The target was an SMI1 / KNR4 family protein from Bacillales: MAEIVKIHETVSLEQVENFEKTNEIELPKLYKDFLLEYNGGRVEPNVFKISSDEGESALNVFYGIGNMKNNLEKKIGFFEEILEIGFIPIARDSGGNQVCLGIREEFHDQIFFWIHDEEYDDAMDNMHFLAKNIQEFIDSLYDDE

The starting design was a 63-residue minibinder: RRRRRRRLSLEEFFEKWLIYFNYFFAGDDFDDDDGSAFYSREVQRFLRIFLRRLQRFLARLRR

The predicted pose of the binder on its target:
């Protein structure tokens, strides 16, 4: 069973709602519940399978709301191309690829893995489905040993 | 307008990975609270991921 190691101060519902208003996005309920409980952090075990072709990767950190270096607002702003296709980055692997959350109608609540060095013709070519929601994704994590 | 890139040059591939390596291990995106054992493990994982991606990239160049 995966455990989130808190490394940041907890966030209030008011702070989450202000974040949504400021950034003009609506976060899925399950993800807001996750932020209220674990405002970012490390996870152990942290390995996940991408696909039979891509193999596996290892989570580094989940982003949180606040002044921390790994903050959600900065990552959303940095990865504009992810937002353009209806996702936000919520975590990264050890190689800088992004775990992304669908915030719009088509992929709402779903978790995808964005591989930053893939060549593409279509915006979704870099996206690889991981889970139907964040809880399923966290429950799928395992140890690479 | 060049929004969608079909292929990366070898130079562009290394440039993207160098930017990310500097990000994670030169300080900007790496949390100072991490222990040295965690840091060493993450460097090893980064290199493993990078080498896998490099192998796939080189295979595509031969097409």
């Amino acid at each position: 069973m995966a455990e989130i190691v808190k490394i940041h101060e907890t966030v209030s519902l008011e702070q989450v709602e202000n974040f949504e208003k400021t950034n003009e996005i609506e976060l899925p309920k399950l993800y807001k519940d996750f932020l209220l409980e674990y405002n970012g952090g490390r996870v152990e075990p942290n390995v996940f399978k991408i696909s039979s072709d891509e193999g596996e990767s290892a989570l580094n950190v989940f982003y949180g709301i606040g002044n921390m270096k790994n903050n959600l607002e900065k990552k959303i702003g940095f990865f504009e191309e992810i937002l353009e296709i209806g996702f936000i980055p919520i975590a990264r692997d050890s190689g800088g690829n992004q775990v992304c959350l669908g915030i719009r109608e088509e992929f709402h609540d779903q978790i995808f893995f964005w591989i930053h060095d893939e060549e593409y013709d279509d915006a979704m070519d870099n996206m690889h489905f991981l889970a139907k929601n964040i809880q399923e994704f966290i429950d799928s994590l395992y140890d690479d040993e | 307008r060049r929004r969608r890139r079909r292929r990366l040059s070898l130079e562009e591939f290394f440039e993207k990975w160098l930017i990310y390596f500097n990000y994670f291990f030169a300080g900007d995106d790496f949390d100072d609270d991490d222990g040295s054992a965690f840091y060493s493990r993450e460097v090893q994982r980064f290199l493993r991921i990078f080498l896998r991606r490099l192998q796939r990239f080189l295979a595509r160049l031969r097409r």

The target's site centred on Arg92 and the loop through Ser94 and Gly95. Around these lay an acidic stretch from Asp117 to Asp122, the aromatic pair Phe78 and Phe79, and the basic residues Lys6, Arg42 and Lys69.

Every structure and every verdict on binding here was computed, not measured. Each mutant was compared with the parent, the best design up to that point. The first parent was the starting design, which could not be placed reliably on the target.

## Mutant 1: R7K and R41L

Together, R7K and R41L left predicted affinity about unchanged. One edit kept a positive charge in the binder's N-terminal loop, and the other removed one from helix 2. Neither design had a dependable binding position, so there were no contacts to compare.

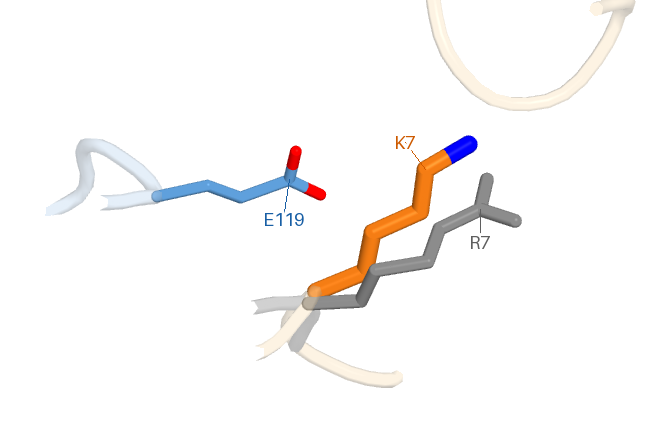
R7K near target Glu119, with the old side chain gray, the new one orange and the target blue, as in all close-ups. Throughout, dashed lines are the polar contacts of just the one model drawn; a bond that most other predictions lack is treated as absent in the text.

## Mutant 2: D32Y

Predicted affinity after D32Y was much the same. Trading an acid for an aromatic ring in the loop between the binder's helices left its placement uncertain, and the edit was dropped.

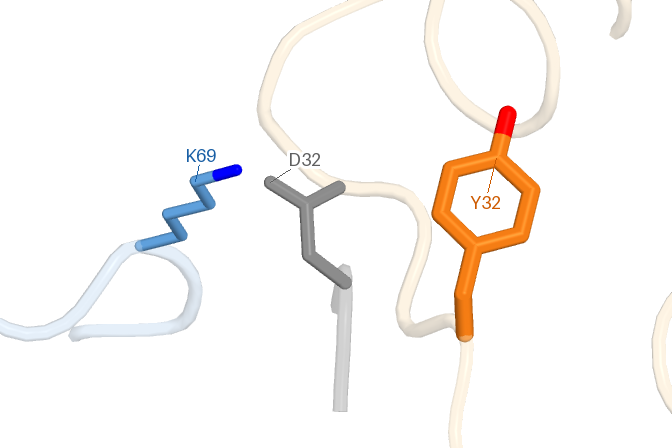
D32Y with target Lys69.

## Mutant 3: L8I, F24H and R52F

With L8I, F24H and R52F, modelled engagement likely remained steady. This mutant did have readable contacts: its Ile8 backbone hydrogen-bonded to target Glu119, its His24 hydrogen-bonded to target Arg92, and its Phe52 lay against target Glu54. These brought no clear gain, so the starting design stayed the parent.

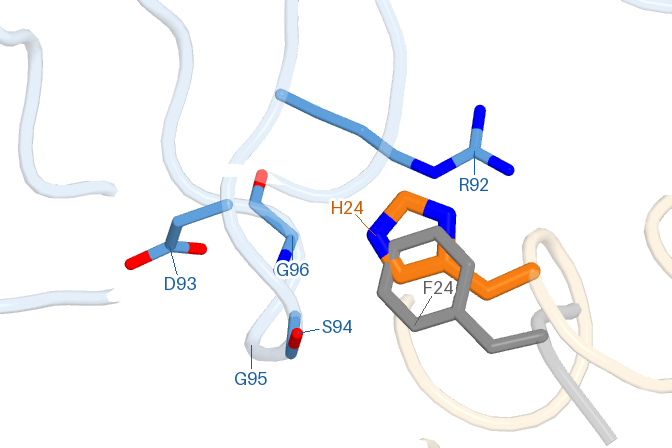
F24H with target Arg92 through Gly96.

## Mutant 4: F13Q and D34Q

Judged against the parent, the mutant carrying F13Q and D34Q had a looser predicted hold. Binder helix 1 lost an aromatic ring and the central loop lost a charge. With neither design placed reliably, contacts could not explain the decline.

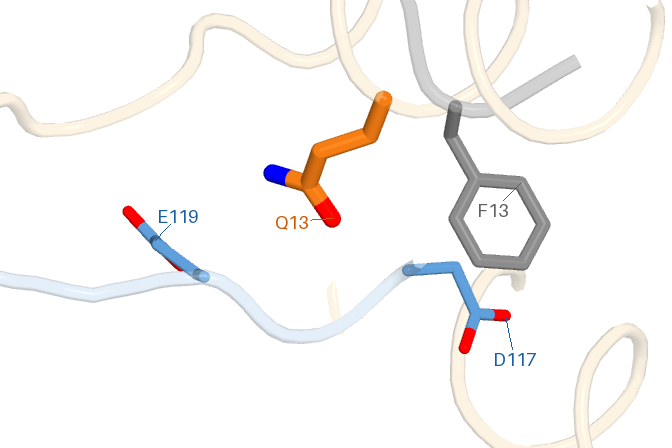
F13Q with target Asp117 and Glu119, the old binder laid onto the new pose.

## Mutant 5: K16R and Y23L

K16R and Y23L, both in helix 1, raised predicted affinity greatly. The binder now adopted a defined position, with its Arg16 hydrogen-bonding to the backbone of target His116 and resting against target His116 and Asp117. Arginine offers more hydrogen-bond donors than lysine, which may have suited this acidic loop. Binder Leu23 made no lasting contact, but removing the bulkier tyrosine could also have helped, so neither edit earned sole credit. This mutant became the parent.

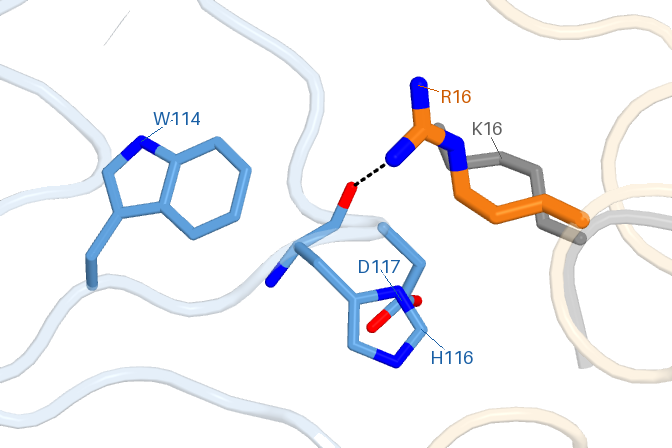
K16R with target Trp114, His116 and Asp117.

## Mutant 6: R6K, F24N and E42D

After R6K, F24N and E42D, computed affinity was about unchanged. Binder Arg6 had formed a salt bridge with target Glu81 and hydrogen bonds to the backbone of the acidic loop, whereas Lys6 only grazed target Glu119. Binder Asn24 added hydrogen bonds to target Arg92 and Ser94. In helix 2, the shorter acid at binder position 42 exchanged hydrogen bonds to target Asn60 and Ser94 for a salt bridge with target Arg42. The whole binder also shifted, and gains and losses may have cancelled. The parent stayed.

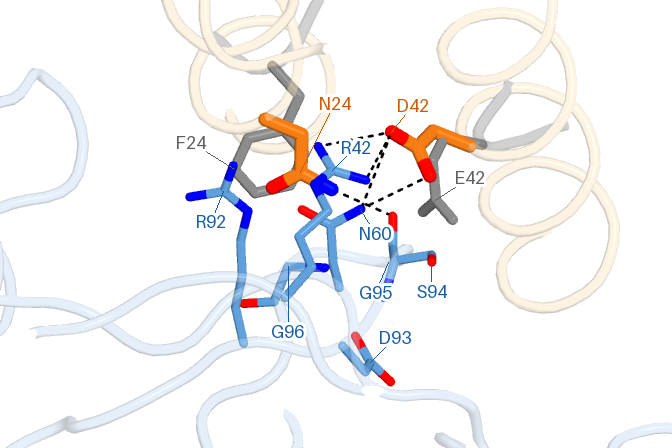
F24N and E42D with target Arg42, Asn60 and Arg92 through Gly96.

## Mutant 7: F24N, D28P and S40R

With F24N, D28P and S40R, predicted engagement likely intensified. In helix 1, binder Phe24 had simply leaned on target Arg92 and Gly96. Asn24 stayed against that arginine and hydrogen-bonded to both it and the target's Ser94 backbone, a plausible match of an amide to a polar surface.

Binder Pro28 lost a backbone hydrogen bond to target Lys74, and position 40 had no steady contact before or after. Elsewhere, binder Leu23 settled against target Phe78 and binder Arg41 paired with target Glu44. All three edits were carried forward, although their separate contributions were unknown.

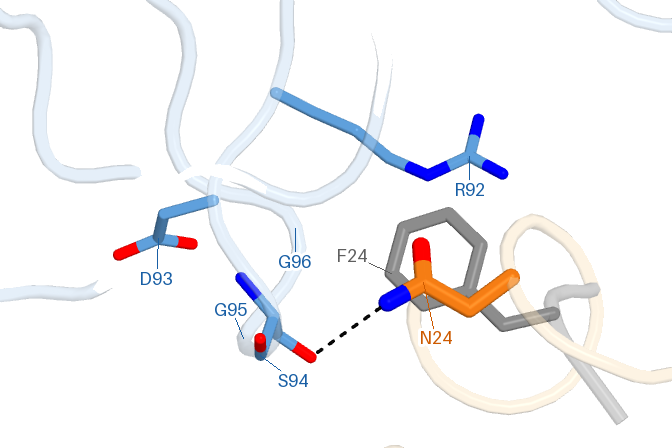
F24N with target Arg92 through Gly96.

## Mutant 8: R6K

Against the new parent, the R6K mutant's modelled hold was neither firmer nor looser. Binder Lys6 merely brushed target Glu119, giving up the salt bridge to target Glu81 and hydrogen bonds to the target backbone at His116, Glu118 and Tyr120. Meanwhile, binder Arg2 found a salt bridge with target Asp122. The arginine-rich tail apparently could compensate, so even an elaborate network of contacts was replaceable. The edit was not kept.

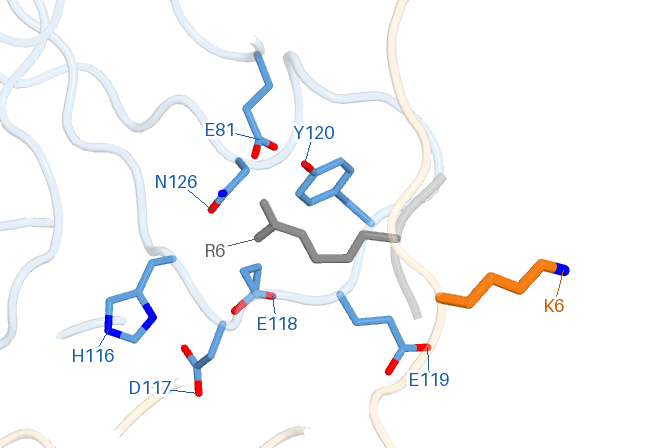
R6K with target Glu81, His116 through Tyr120, and Asn126.

## Mutant 9: R7H and R16K

R7H and R16K lowered predicted affinity sharply. Binder His7 still touched target Glu119 but lost the arginine's salt bridge to target Asp121 and its hydrogen bond to the target's Tyr120 backbone. Binder Lys16 kept the contacts Arg16 had made. That pointed toward the shorter, mostly neutral histidine as the cause, though the paired edits could not establish it.

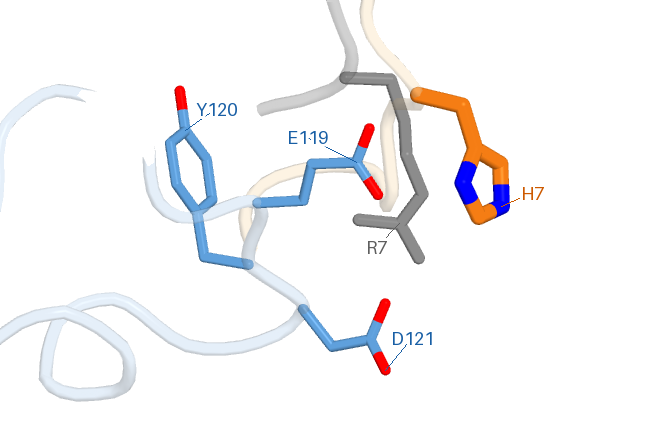
R7H with target Glu119, Tyr120 and Asp121.

## Mutant 10: R45Q

Predicted affinity after R45Q was greatly reduced. Binder Arg45, in helix 2, had lain across target Ala58 and Ser94, and glutamine replaced that packing with a hydrogen bond to the serine. The binder's tail also lost salt bridges to target Glu81 and Asp121, while gaining one to target Glu119. This lone edit suggested that arginine's reach, charge or both were worth more here than the new hydrogen bond.

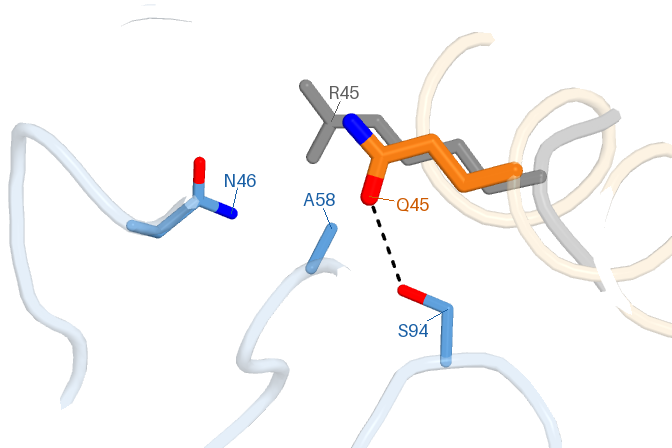
R45Q with target Asn46, Ala58 and Ser94.

## Mutant 11: A26D

The A26D mutant's computed engagement likely strengthened. In the binder's central loop, Ala26 had scarcely reached target Lys69. Now the backbones of binder Asp26 and Gly27 hydrogen-bonded to that lysine, and binder Asp29 formed a salt bridge with it. The new carboxylate made no salt bridge itself, so it may have helped by shaping the loop or drawing it toward the positive charge. This mutant became the parent.

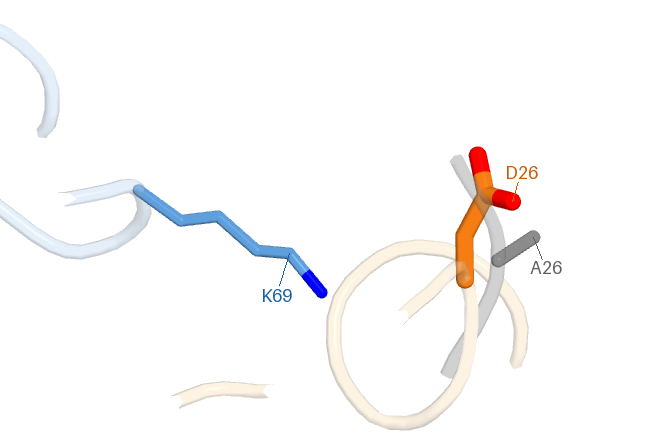
A26D with target Lys69.

## Mutant 12: R6K and R45Q

Compared with that parent, the mutant with R6K and R45Q had a looser predicted hold. Binder Lys6 again lost the arginine's network, although binder Arg5 took over contacts with target Glu81 and His116. Binder Gln45 only skimmed target Ala58 and Ser94, and lacked the salt bridge that Arg45 made to target Asp144 in this parent. The earlier single edits made R45Q the likelier cause.

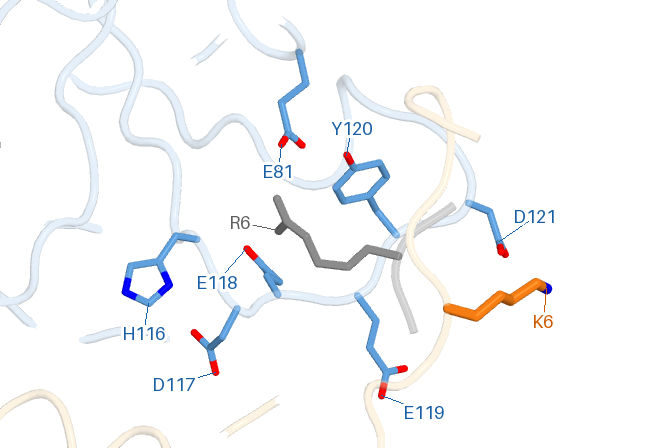
R6K with target Glu81 and His116 through Asp121.

## Mutant 13: R2L and F46V

R2L and F46V cut modelled affinity steeply. Binder Leu2 lost the arginine's hydrogen bond to the backbone of target Glu84. In helix 2, binder Phe46 had covered target Ser94 and Gly95, but valine reached only the serine. Glycine leaves backbone exposed for a flat ring to lie on, which may have favored phenylalanine, but either edit could have contributed.

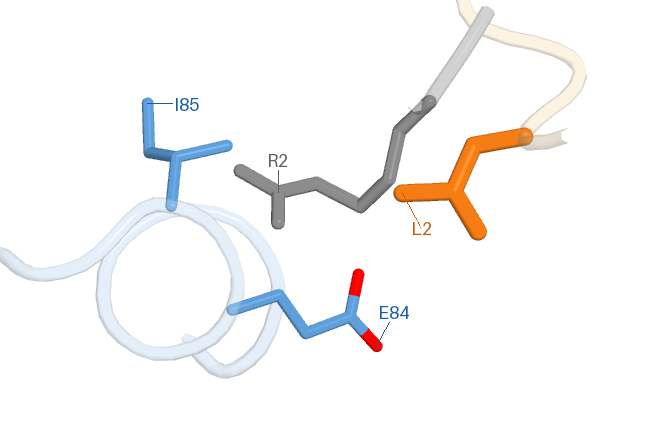
R2L with target Glu84 and Ile85.

## Mutant 14: R2F, D33E and F46Q

After R2F, D33E and F46Q, expected affinity was far lower. Binder positions 2 and 46 again lost their respective contacts with target Glu84 and Gly95. Binder Glu33, despite keeping the charge, lost the aspartate's salt bridges to target Lys6 and Arg42, hinting that length mattered in this loop. The cost could not be divided among the edits.

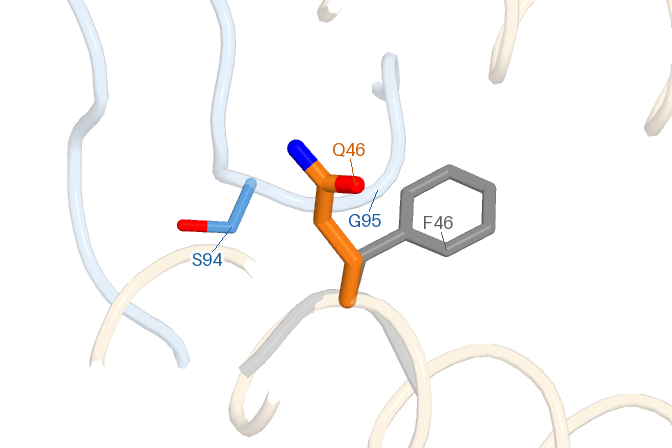
F46Q with target Ser94 and Gly95.

## Mutant 15: F13V and F30N

With F13V and F30N, predicted engagement likely faded, and by a wide margin. Binder Phe30 had nestled from the central loop among target Lys6, Ile7, His8, Gly41, Arg42 and Val61, and the small, polar asparagine held none of them. In helix 1, binder Val13 lost the ring's contact with target Asp117. Vacating the broad patch under Phe30 seemed the larger injury, though it was not tested alone.

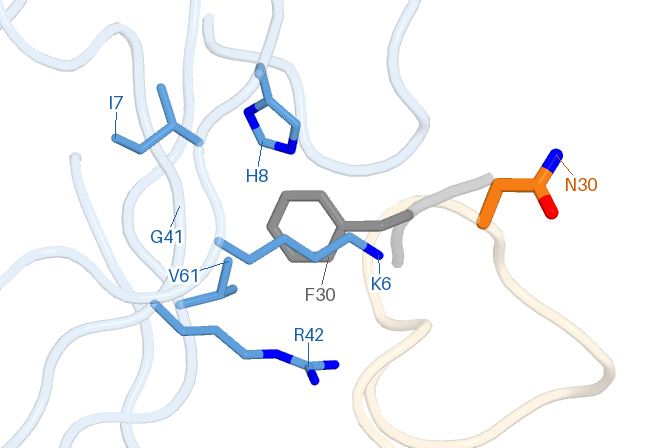
F30N with target Lys6, Ile7, His8, Gly41, Arg42 and Val61.

## Mutant 16: D29E and R45L

Relative to the parent, D29E with R45L gave a looser computed hold. Binder Asp29 had formed salt bridges with target Lys69 and Arg92 and a hydrogen bond to target Asn70, all of which the longer glutamate lost. Binder Leu45 preserved packing against target Ala58 and Ser94 but could not pair with target Asp144. Either loss of charge pairing could have explained the result.

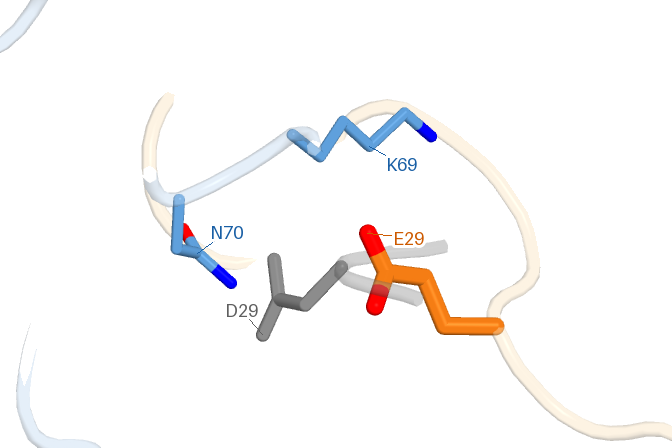
D29E with target Lys69 and Asn70, the old binder laid onto the new pose.

## Mutant 17: L23F

L23F lowered predicted affinity greatly. Binder Leu23 had rested against target Phe78, and phenylalanine touched target Lys75 as well. However, binder Asp29 lost its salt bridges to target Lys69 and Arg92, and binder Asp33 lost its bridge to target Lys6. The larger ring may have displaced the central loop, a reading consistent with the earlier gain when Y23L accompanied K16R.

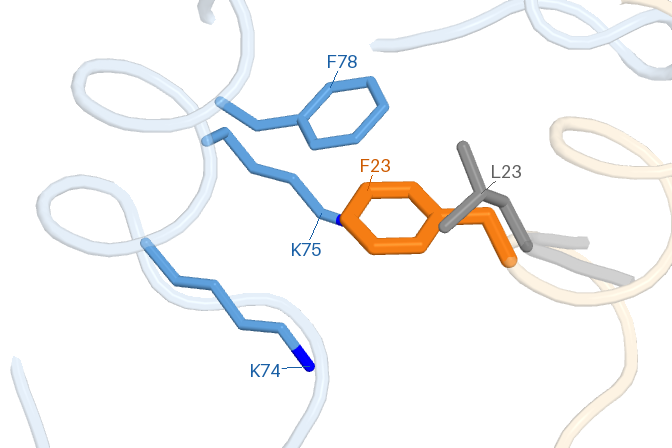
L23F with target Lys74, Lys75 and Phe78.

## Mutant 18: Y20F and R56L

Modelled affinity after Y20F and R56L was reduced. In helix 1, binder Phe20 kept the tyrosine's contacts with target Phe79, Gly96 and His116, and added target Trp114. In helix 2, binder Leu56 lost a salt bridge to target Glu54 and a hydrogen bond to the target's Asp53 backbone. The missing arginine was the more visible explanation, although the tyrosine hydroxyl might also have mattered.

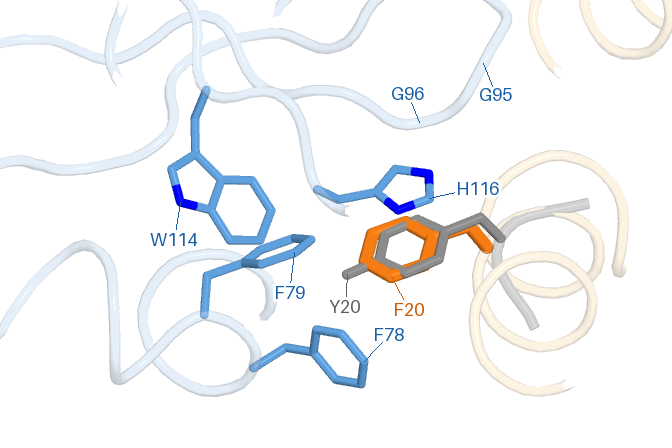
Y20F with target Phe78, Phe79, Gly95, Gly96, Trp114 and His116.

## Mutant 19: R4Y

The R4Y mutant's predicted engagement likely remained steady. Binder Arg4 had paired with target Glu84 and lain against target Glu81 and Ala123, while tyrosine only grazed target Tyr120 through Ala123. New contacts from binder Trp17 to target Asp117 and from binder Arg53 to target Glu118 may have offset the loss. The parent was retained.

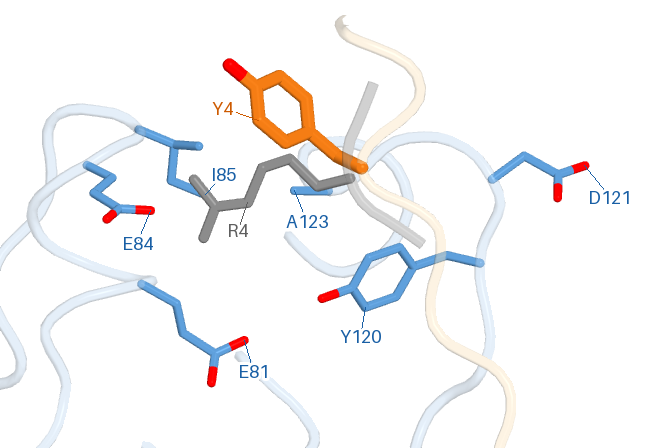
R4Y with target Glu81, Glu84, Ile85, Tyr120, Asp121 and Ala123.

## The resulting design

The best design was mutant 11, carrying K16R, Y23L, F24N, A26D, D28P and S40R: RRRRRRRLSLEEFFERWLIYFNLNFDGPDFDDDDGSAFYRREVQRFLRIFLRRLQRFLARLRR

Its interface was modelled with confidence, and its predicted binding was far better than the starting design's.

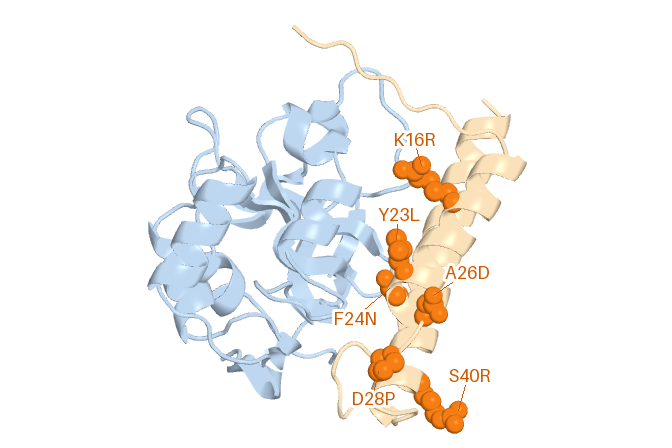
The whole final complex, with the target pale blue, the binder pale orange and side chains that differ from the start as orange spheres.

## What this target wanted

The predictions favored a binder whose charges followed the target's. Positive side chains suited the acidic regions, with binder Arg7 and Arg16 along the loop around target Glu119 and binder Arg56 beside target Glu54. The evidence was clearest for binder Arg45, which combined packing with charge. Binder positions 4 and 6 were more forgiving, accepting tyrosine and lysine respectively. Opposite the target's basic residues, the predictions favored an acidic central loop, with binder Asp26 supported by a single edit and the short Asp29 and Asp33 supplying salt bridges.

Shape mattered too. The favored binder had leucine at position 23 against target Phe78, a small hydrogen-bonding amide at 24 beside target Arg92, and aromatic rings at 13, 20, 30 and 46, though the amide and the rings were changed only alongside other edits. The predictions argued most directly against phenylalanine at binder position 23 and glutamine at 45. More tentatively, they argued against shrinking the contacting phenylalanines, lengthening the loop aspartates, or removing the positive charge at binder positions 2, 7 and 56.